The target surface covered by the binder was formed by several helices and neighbouring loops, and mixed aromatic and aliphatic side chains with polar and positively charged ones. It belonged to a methyltransferase FkbM domain-containing protein from Cyanophyceae.

Target sequence: MGIRSKIRQFLKKRCPWKFVRSPFLRYFAFQDPIDCIFYALSLTQQPFFIQVGANDGINGDPIYPFILKWNWSGVKVEPVRYIFQELEKNFKDFSNIILENSAIAHTNNSQKFYYLKQDSAAPEWYSQLGSFSLPTILKHAQWIPDLEERLMTSDVPCLTFEELCDKHHIHHIDVIHIDTEGYDFEIIKLIDFEKFRPAIVLYEHKHLNVSDQHLCRQHLESFGYQFISTSRDTLAVLESPQLHKAWNIVIGTR

Starting minibinder, 64 residues: MLTREELKKKIKEYLKKEYGNVTMSDKDMDHALDLAEAYQKEGYDAYDAVEKALDKMAKQFLQS

This is the structural model for those sequences.
Amino acid sequence: MGIRSKIRQFLKKRCPWKFVRSPFLRYFAFQDPIDCIFYALSLTQQPFFIQVGANDGINGDPIYPFILKWNWSGVKVEPVRYIFQELEKNFKDFSNIILENSAIAHTNNSQKFYYLKQDSAAPEWYSQLGSFSLPTILKHAQWIPDLEERLMTSDVPCLTFEELCDKHHIHHIDVIHIDTEGYDFEIIKLIDFEKFRPAIVLYEHKHLNVSDQHLCRQHLESFGYQFISTSRDTLAVLESPQLHKAWNIVIGTR
Amino acid sequence: MLTREELKKKIKEYLKKEYGNVTMSDKDMDHALDLAEAYQKEGYDAYDAVEKALDKMAKQFLQS
């Protein structure tokens, strides 16, 4: 059994599928709208992604299965040093994945970042809570009784989105994925969608207030994006011949 | 190189593991088997041949 087969066995536990209306779709398209669109994109090209808030790059990462199967190339951005070290370990054998130990922000000045200390005995989701906003991380106090004892702060290096692209010579982007514990809209506002025009923008709307959820959709809609939401995530898709049928299938199952 | 019947079993196992309780019509199964047999002749092992066959069918469907 080769390494690809072992990785596929791991992925099966993460993606239980539901039946869709069309019998043909049950064979080739995932019921998860994110997976379905990512799969359709993969069939026609090798996508290039930028992922902001990569964490360890594996657990709960919607892009990781497509790196393994479809050899997606891209940039994973993670500001917290101990988490970035885990990301480096996990991706040391992937020459097509650039790892960036910084945060994406409005300026390139170093800024305070709040996160929970490394603890291998703690639930894995503790490492996913990093934020520029202290109130944002403190909201978890009711589920983490010792949160204040775990709380760390450090200055992290920052780049603007344009500086990230310049640093790594990025001229074309197919997929932007943002998972930054409520900073997602601030990052989306930094992206020049006239210049880059990614086919897909995936962000976690769950941590945005209702006003920012609306404003974020209006912002992307002004560049031609259409939307599907899950309970936590918004998938914004730019209309194209390549994705047209997959989009219609996904919309038809909602 | 697997026989057509062995490939059919592999396709059913792949669909069950990847997509759960999913069935394929006899016509679609024959198409998948034709593609998987062709990929085996190109030198792919049975697992990769089945995966490439199903991906080809999905591409054909999405582009039709």
């Amino acid at each position: 059994m080769g390494i690809r087969s072992k990785i596929r066995q791991f992925l099966k536990k993460r993606c239980p599928w539901k039946f869709v209306r069309s019998p043909f779709l049950r064979y080739f398209a995932f019921q998860d709208p994110i997976d379905c669109i990512f799969y359709a994109l993969s069939l026609t090209q090798q996508p290039f992604f930028i992922q902001v808030g990569a964490n360890d790059g594996i657990n709960g990462d919607p892009i990781y299965p497509f790196i393994l199967k479809w050899n997606w190339s891209g940039v994973k951005v993670e500001p917290v040093r101990y988490i970035f070290q885990e990301l480096e370990k996990n991706f040391k054998d992937f020459s097509n994945i650039i790892l960036e130990n910084s945060a994406i922000a409005h300026t390139n000045n170093s800024q305070k970042f709040y996160y929970l200390k490394q603890d291998s005995a703690a639930p894995e989701w503790y490492s996913q809570l990093g934020s520029f906003s202290l109130p944002t991380i403190l909201k978890h106090a009711q589920w983490i009784p010792d949160l204040e004892e775990r709380l760390m702060t450090s200055d992290v290096p920052c780049l603007t989105f344009e500086e990230l692209c310049d640093k790594h010579h990025i001229h074309h982007i197919d997929v932007i994925h943002i998972d930054t514990e409520g900073y997602d809209f601030e990052i989306i506002k930094l992206i020049d969608f006239e210049k880059f025009r990614p086919a897909i923008v995936l962000y976690e709307h769950k941590h945005l207030n209702v006003s920012d959820q609306h404003l974020c959709r209006q912002h992307l809609e002004s560049f031609g994006y259409q939307f599907i939401s899950t309970s936590r995530d918004t998938l914004a898709v730019l209309e194209s011949p390549q994705l047209h049928k997959a989009w219609n299938i996904v919309i038809g199952t909602r | 190189m697997l026989t057509r019947e062995e490939l059919k079993k592999k396709i059913k196992e792949y669909l069950k593991k990847e997509y759960g309780n999913v069935t394929m019509s006899d016509k679609d199964m024959d198409h998948a088997l034709d593609l998987a047999e062709a990929y085996q002749k190109e030198g792919y092992d049975a697992y990769d041949a089945v995966e490439k066959a199903l991906d080809k069918m999905a591409k054909q469907f999405l582009q039709s």

Every structure described here, and every gain or loss, was computed rather than measured. Each design was made by mutating the working design, the best so far, and was compared with it. Mutations always refer to the binder. The starting sequence could not be placed on the target with confidence.

## Design 1

The combination p.Ser25Ile + p.Leu54His + p.Asp55Met + p.Phe61Tyr came out behind in the prediction. It changed one loop residue and three in helix 3. With no dependable placement before or after, contacts could not explain the loss, and the starting sequence stayed.

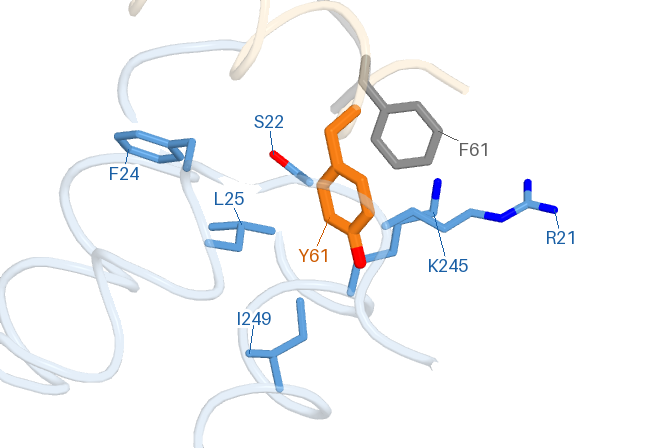
The p.Phe61Tyr site is shown with target Arg21, Ser22, Phe24, Leu25, Lys245 and Ile249, with the old side chain gray, the new one orange and target residues blue. Dashes in these pictures mark polar contacts in a single prediction; the text counts only contacts that most of the models share.

## Design 2

On its own, p.Asp55Ser was predicted to impair binding. It replaced a carboxylate in helix 3 with a short, neutral hydroxyl group. Neither version docked convincingly, so the reason remained unclear.

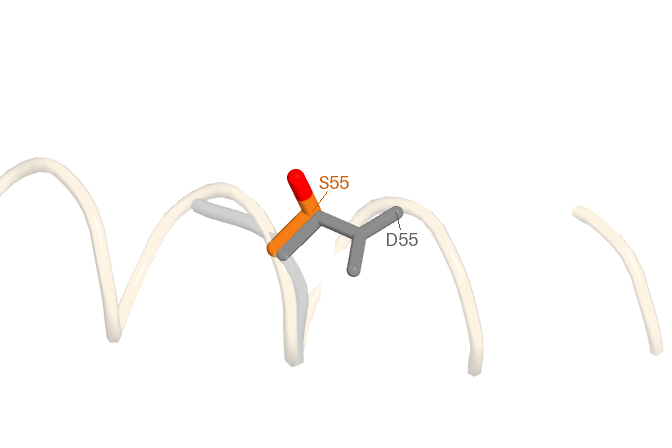
For p.Asp55Ser, the old binder is laid onto the new pose, with no target residue close enough to draw.

## Design 3

Next, p.Thr23Leu + p.Tyr47Arg + p.Leu54Ala + p.Ala58Leu came out behind in the prediction. A loop position became hydrophobic, while helix 3 gained a charge and had its bulk redistributed. The binder's placement was still uncertain, and no single mutation could be blamed.

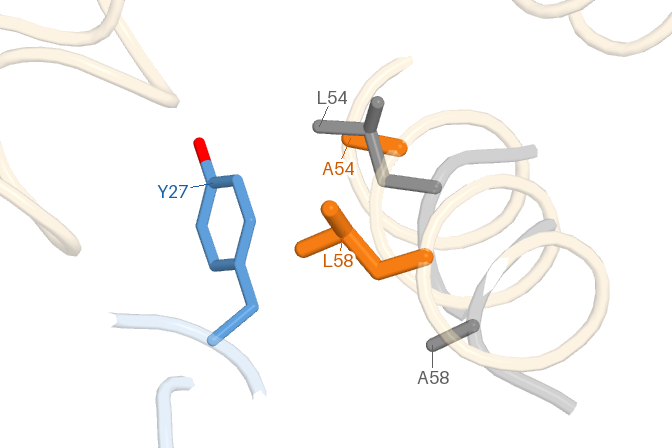
The old binder is laid onto the new pose to show p.Ala58Leu + p.Leu54Ala, with target Tyr27.

## Design 4

The set p.Tyr19Phe + p.Val22Gly + p.Leu54Tyr + p.Lys59Arg was predicted to improve binding greatly, and a well-defined complex appeared. In helix 1, binder Phe19 rested against target Tyr27. In helix 3, Tyr54 lay on target Pro23 and Phe24, while Arg59 leaned on target Leu43 and hydrogen-bonded to its backbone. Gly22, in the loop, made no lasting contact.

Aromatic rings plausibly suited this nonpolar patch, though the credit could not be divided. All four mutations entered the working design.

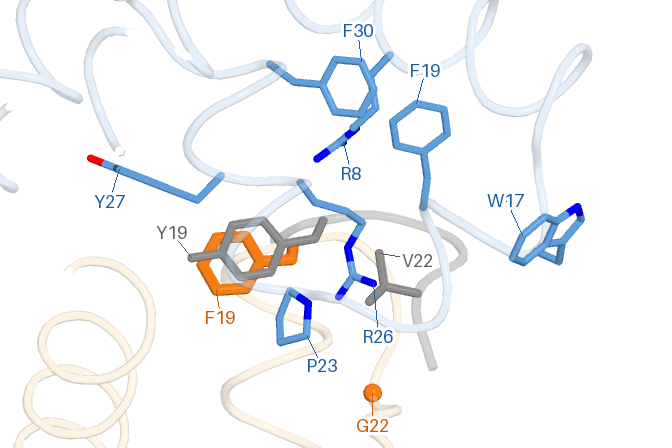
The p.Tyr19Phe + p.Val22Gly sites appear with target Arg8, Trp17, Phe19, Pro23, Arg26, Tyr27 and Phe30.

## Design 5

With p.Asp28Glu, in helix 2, the binder came out ahead in the prediction. Aspartate had made no stable contact, whereas glutamate, one methylene longer, just reached target Ser22 and Phe24. Elsewhere, binder Thr23 gained a backbone-to-backbone hydrogen bond with target Arg21, so the benefit may have come from better seating of the loop. Glu28 was carried forward.

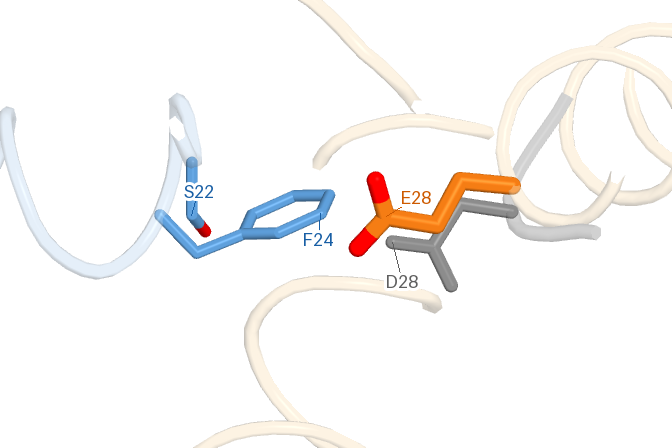
The p.Asp28Glu site is shown with target Ser22 and Phe24.

## Design 6

The mutation p.Phe61Leu was predicted to impair binding severely. From helix 3, Phe61 had nestled among target Phe24, Leu25, Phe28, Lys245 and Ile249, with its backbone hydrogen-bonded to Lys245. With leucine, the binder had no reliable placement. A smaller, branched side chain probably could not fill that space as the flat ring had.

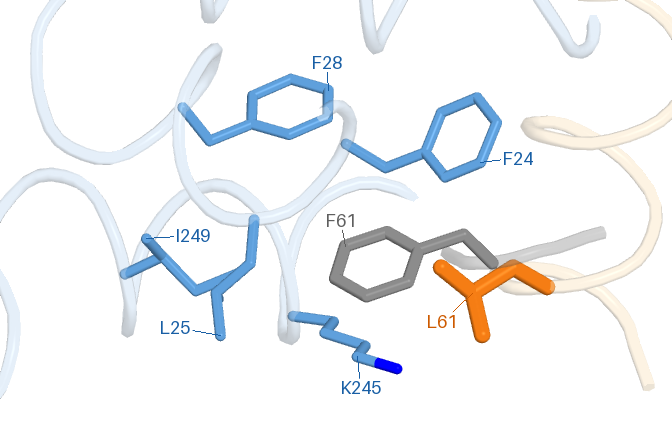
The p.Phe61Leu variant is laid onto the earlier pose, with target Phe24, Leu25, Phe28, Lys245 and Ile249.

## Design 7

Together, p.Leu15Met + p.Glu28Arg + p.Tyr54Leu + p.Asp55Asn came out far behind in the prediction, and the docking became uncertain. Leu15, in helix 1, had rested on target Pro23, and Glu28 had grazed target Ser22 and Phe24. Tyr54 had covered target Pro23 and Phe24 and hydrogen-bonded to the Pro23 backbone. Asp55 had lain against target Tyr39 and Trp70, with a hydrogen bond to Tyr39 and a salt bridge to Lys69. Losing two negative charges may have mattered, but no mutation was isolated.

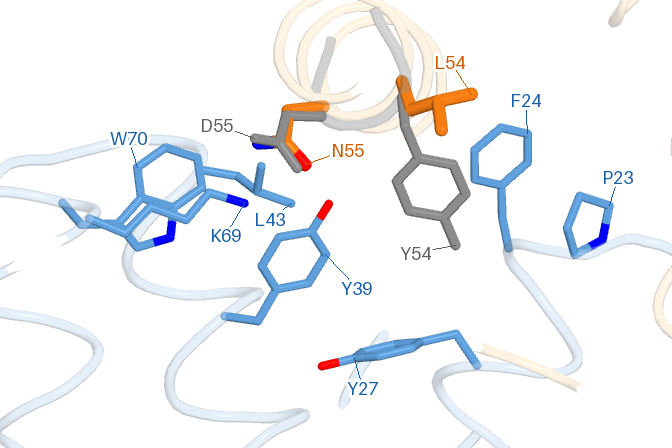
The variant is laid onto the earlier pose to show p.Asp55Asn + p.Tyr54Leu, with target Pro23, Phe24, Tyr27, Tyr39, Leu43, Lys69 and Trp70.

## Design 8

Tried again on the current working design, p.Asp55Ser was predicted to impair binding sharply. Serine only brushed target Tyr39, Leu43 and Trp70, giving up the Tyr39 hydrogen bond and the Lys69 salt bridge. The hydrogen bonds from binder Thr23 and Tyr54 to the target backbone also disappeared. The carboxylate therefore seemed to hold more than its immediate surroundings in place.

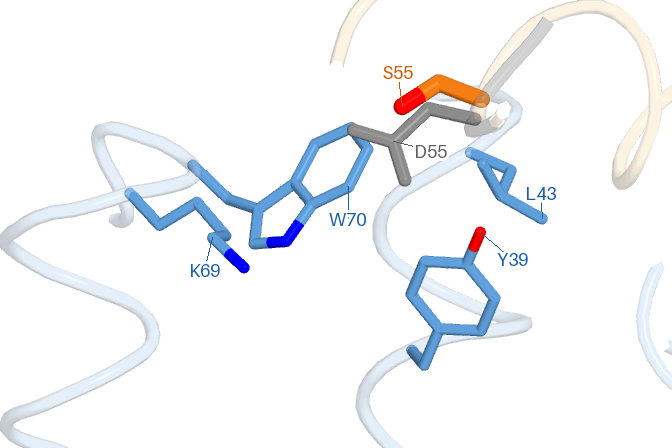
The p.Asp55Ser site appears with target Tyr39, Leu43, Lys69 and Trp70.

## Design 9

The charge reversal p.Glu28Lys came out far behind in the prediction. Glutamate had only skimmed target Ser22 and Phe24, yet lysine left the complex poorly defined. Such light contacts did not explain the loss. One possibility was repulsion from this arginine-bearing stretch of the target, which would also fit the arginine in design 7.

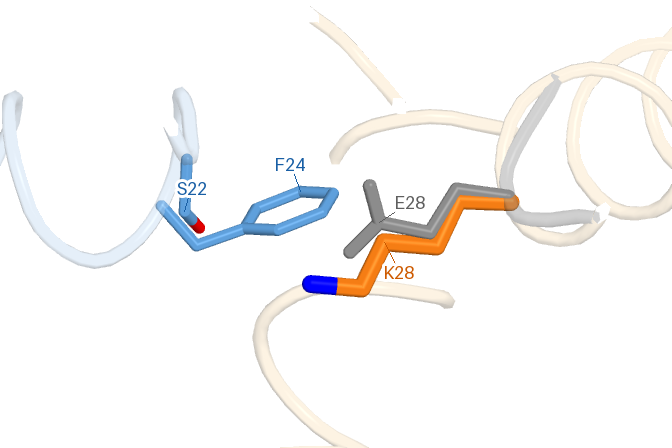
The p.Glu28Lys variant is laid onto the earlier pose, with target Ser22 and Phe24.

## Design 10

Near the end of helix 3, p.Leu62Trp was predicted to impair binding heavily. Leucine had fitted among target Phe28, Ala40, Lys245 and Ala246. With tryptophan, no trustworthy arrangement emerged, perhaps because the double ring was too large for that space.

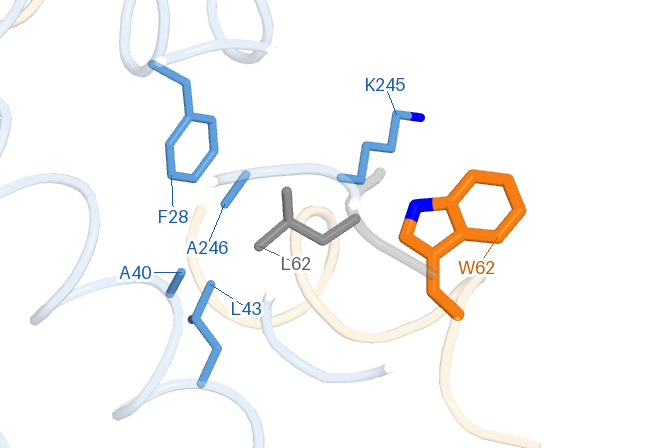
The p.Leu62Trp variant is laid onto the earlier pose, with target Phe28, Ala40, Leu43, Lys245 and Ala246.

## Design 11

A smaller ring at that position, p.Leu62Phe, also came out far behind in the prediction. Again, leucine's snug fit gave way to an uncertain placement. The two results suggested that the recess by target Ala40 and Ala246 suited an aliphatic side chain better than a rigid ring.

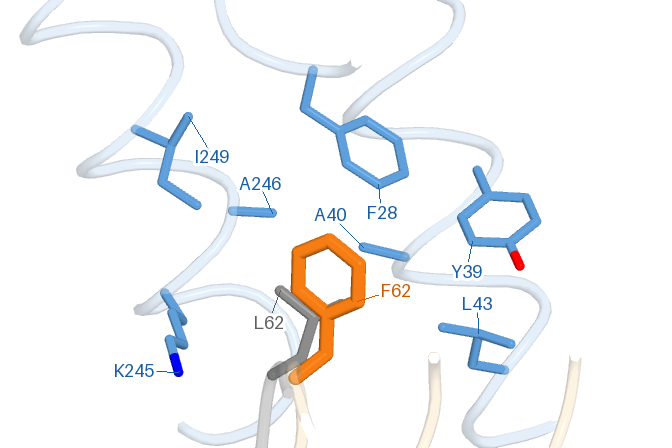
The p.Leu62Phe site is shown with target Phe28, Tyr39, Ala40, Leu43, Lys245, Ala246 and Ile249.

## Design 12

In helix 3, p.Met57Arg was predicted to impair binding greatly. Methionine had lain against target Phe24, and with arginine the binder no longer docked dependably. A charged group was probably a poor substitute for a flexible, nonpolar cover over that ring.

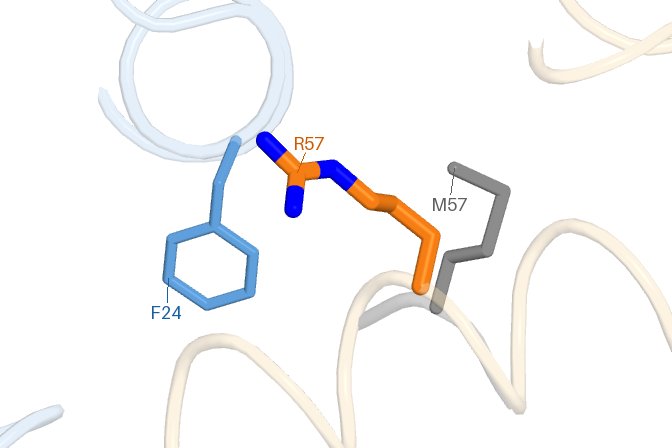
The p.Met57Arg site appears with target Phe24.

## Design 13

The combination p.Glu18Asp + p.Phe19Trp + p.Asn21Gln + p.Phe61Trp came out far behind in the prediction. In helix 1, position 18 traded faint contacts with target Tyr27 and Gln31 for one with Arg26. Position 19, by then only grazing target Arg26, lost that contact, and loop position 21 lost its light touch on target Arg21 and Arg26.

Trp61 kept target Phe28, Ile249 and Lys245, including the backbone hydrogen bond, but lost Phe24 and Leu25. Binder Leu62 also came away from target Lys245. The larger ring may have fitted poorly, although it was not tested alone.

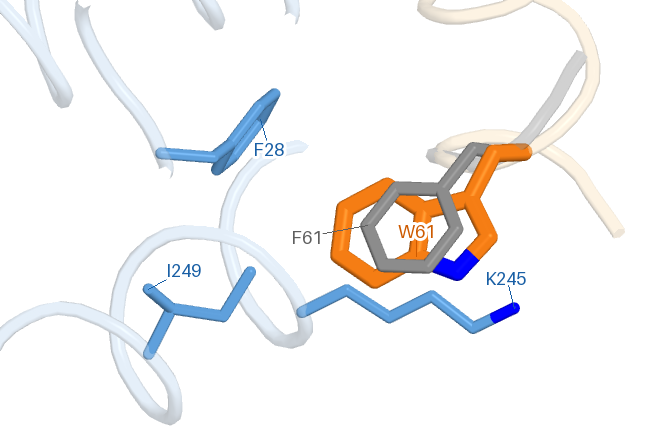
For p.Phe61Trp, the old binder is laid onto the new pose, with target Phe28, Lys245 and Ile249.

## Design 14

With p.Glu18Asp + p.Phe19Leu + p.Asp55Asn + p.Met57Ile, binding was predicted to be greatly impaired, and the placement became unreliable. The first two mutations altered marginal contacts. The others removed the charge that had paired with target Lys69 and put a branched side chain where methionine had covered target Phe24. Design 8 made the lost charge a suspect, without settling the cause.

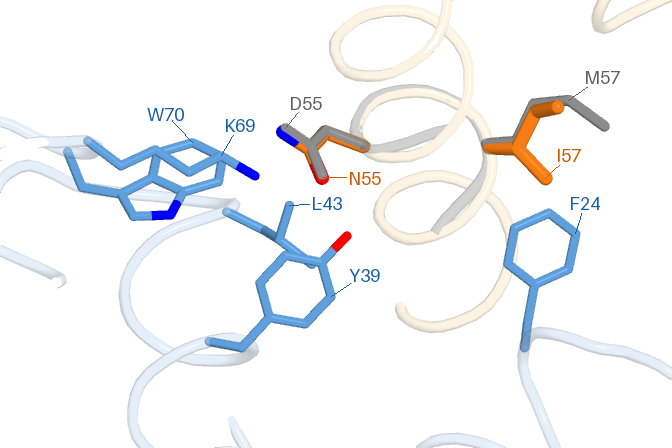
The variant is laid onto the earlier pose to show p.Asp55Asn + p.Met57Ile, with target Phe24, Tyr39, Leu43, Lys69 and Trp70.

## Design 15

Restoring the original loop residue, p.Gly22Val, came out behind in the prediction. Valine pressed against target Arg21, Pro23 and Arg26, which glycine had merely skimmed, so the added contact did not explain the result. Glycine may have allowed a backbone shape that valine strained.

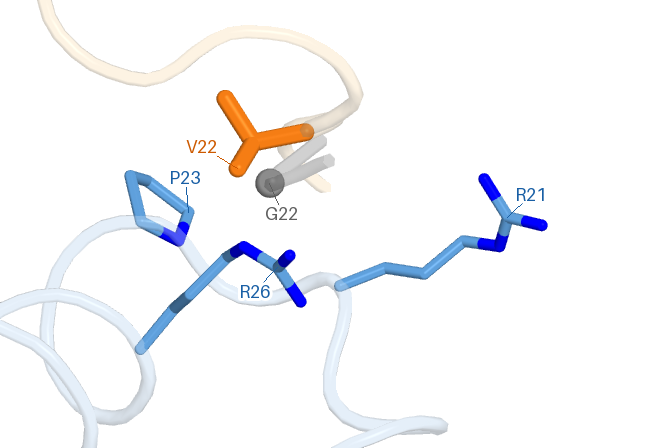
The p.Gly22Val site is shown with target Arg21, Pro23 and Arg26.

## Design 16

The helix 3 set p.Tyr54Trp + p.Asp55Tyr + p.Met57Ile + p.Ala58Ile was predicted to impair binding severely, and no convincing complex formed. The original residues had met target Pro23, Phe24, Tyr39, Lys69 and Trp70, with little Ala58 tucked against Phe24 and Tyr39. Crowding and removal of the salt-bridging aspartate were both plausible causes.

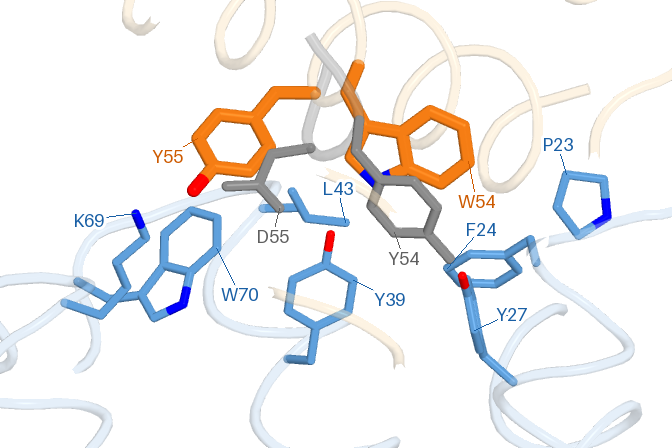
The p.Asp55Tyr + p.Tyr54Trp sites appear with target Pro23, Phe24, Tyr27, Tyr39, Leu43, Lys69 and Trp70.

## Design 17

In helix 1, p.Tyr14Glu came out far behind in the prediction. Tyrosine had only brushed target Lys69, and glutamate found no lasting partner. The binder shifted, Glu51 lost its packing against target Lys69, and Thr23 and Tyr54 lost their hydrogen bonds to the target backbone. The tyrosine may have supported the binder's own shape.

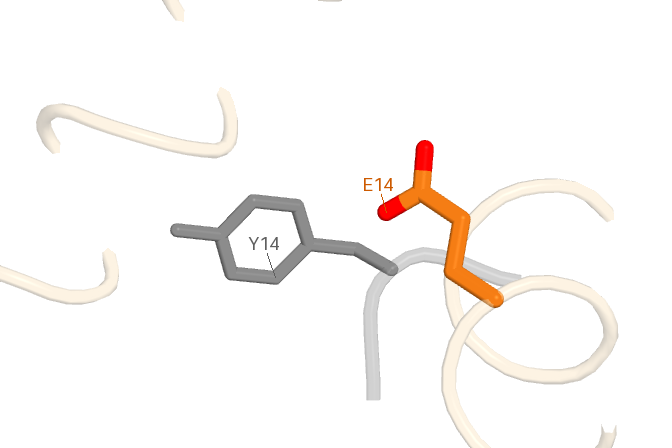
For p.Tyr14Glu, the old binder is laid onto the new pose, with no target residue close enough to draw.

## Design 18

Taken alone, p.Tyr54Leu was predicted to improve binding. It gave up the hydrogen bond and packing with target Pro23, and leucine only lightly touched target Phe24 and Tyr39. However, binder Phe19 now settled against target Phe24, suggesting that the smaller side chain had made room for it. The mutation was kept, and it implied that the loss in design 7 had involved the accompanying changes.

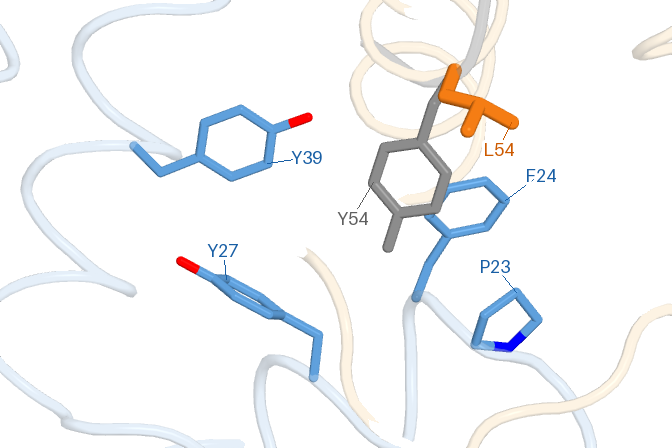
The p.Tyr54Leu site is shown with target Pro23, Phe24, Tyr27 and Tyr39.

## The resulting binder

Design 18 was the best overall, far ahead of the start in the prediction and with a confidently modelled interface. With position 54 back to leucine, it carried p.Tyr19Phe + p.Val22Gly + p.Asp28Glu + p.Lys59Arg.

Final sequence: MLTREELKKKIKEYLKKEFGNGTMSDKEMDHALDLAEAYQKEGYDAYDAVEKALDKMARQFLQS

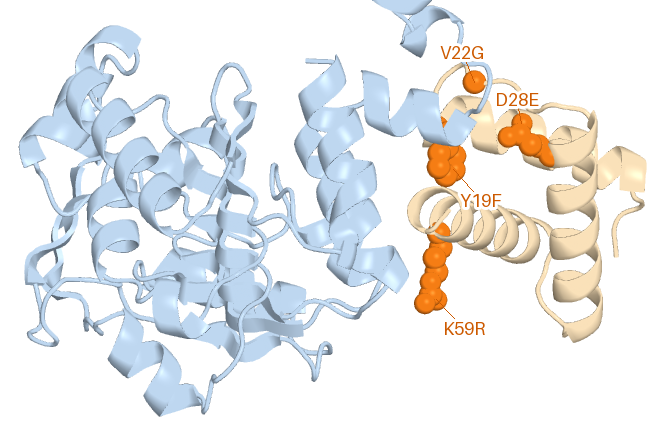
The whole final complex has the target in pale blue, the binder in pale orange and side chains that differ from the start as orange spheres.

The predictions favored a close-fitting nonpolar face around target Phe24 and Phe28. Binder Phe19, Met24, Met57, Ala58 and Phe61 all met target Phe24, while Leu15 covered target Pro23. Phe19 also reached target Tyr27 and Tyr39. Position 61 did best with phenylalanine, 62 with leucine and 57 with methionine, and leucine was preferred to tyrosine at 54.

Around that face, the predictions favored aspartate at 55, which paired with target Lys69 and Tyr39, along with glutamate at 28, glycine at 22 and tyrosine at 14. In the final model, binder Glu51 also formed a salt bridge with target Lys69, and Arg59 rested on target Leu43. Binder Thr23 and Ser64 hydrogen-bonded to target Arg21 and Lys245, respectively.

The predictions argued against positive charge at 28 or 57, rings at 62, a smaller side chain at 61 and loss of the acid at 55. They favored a good overall fit over extra contact at any one position.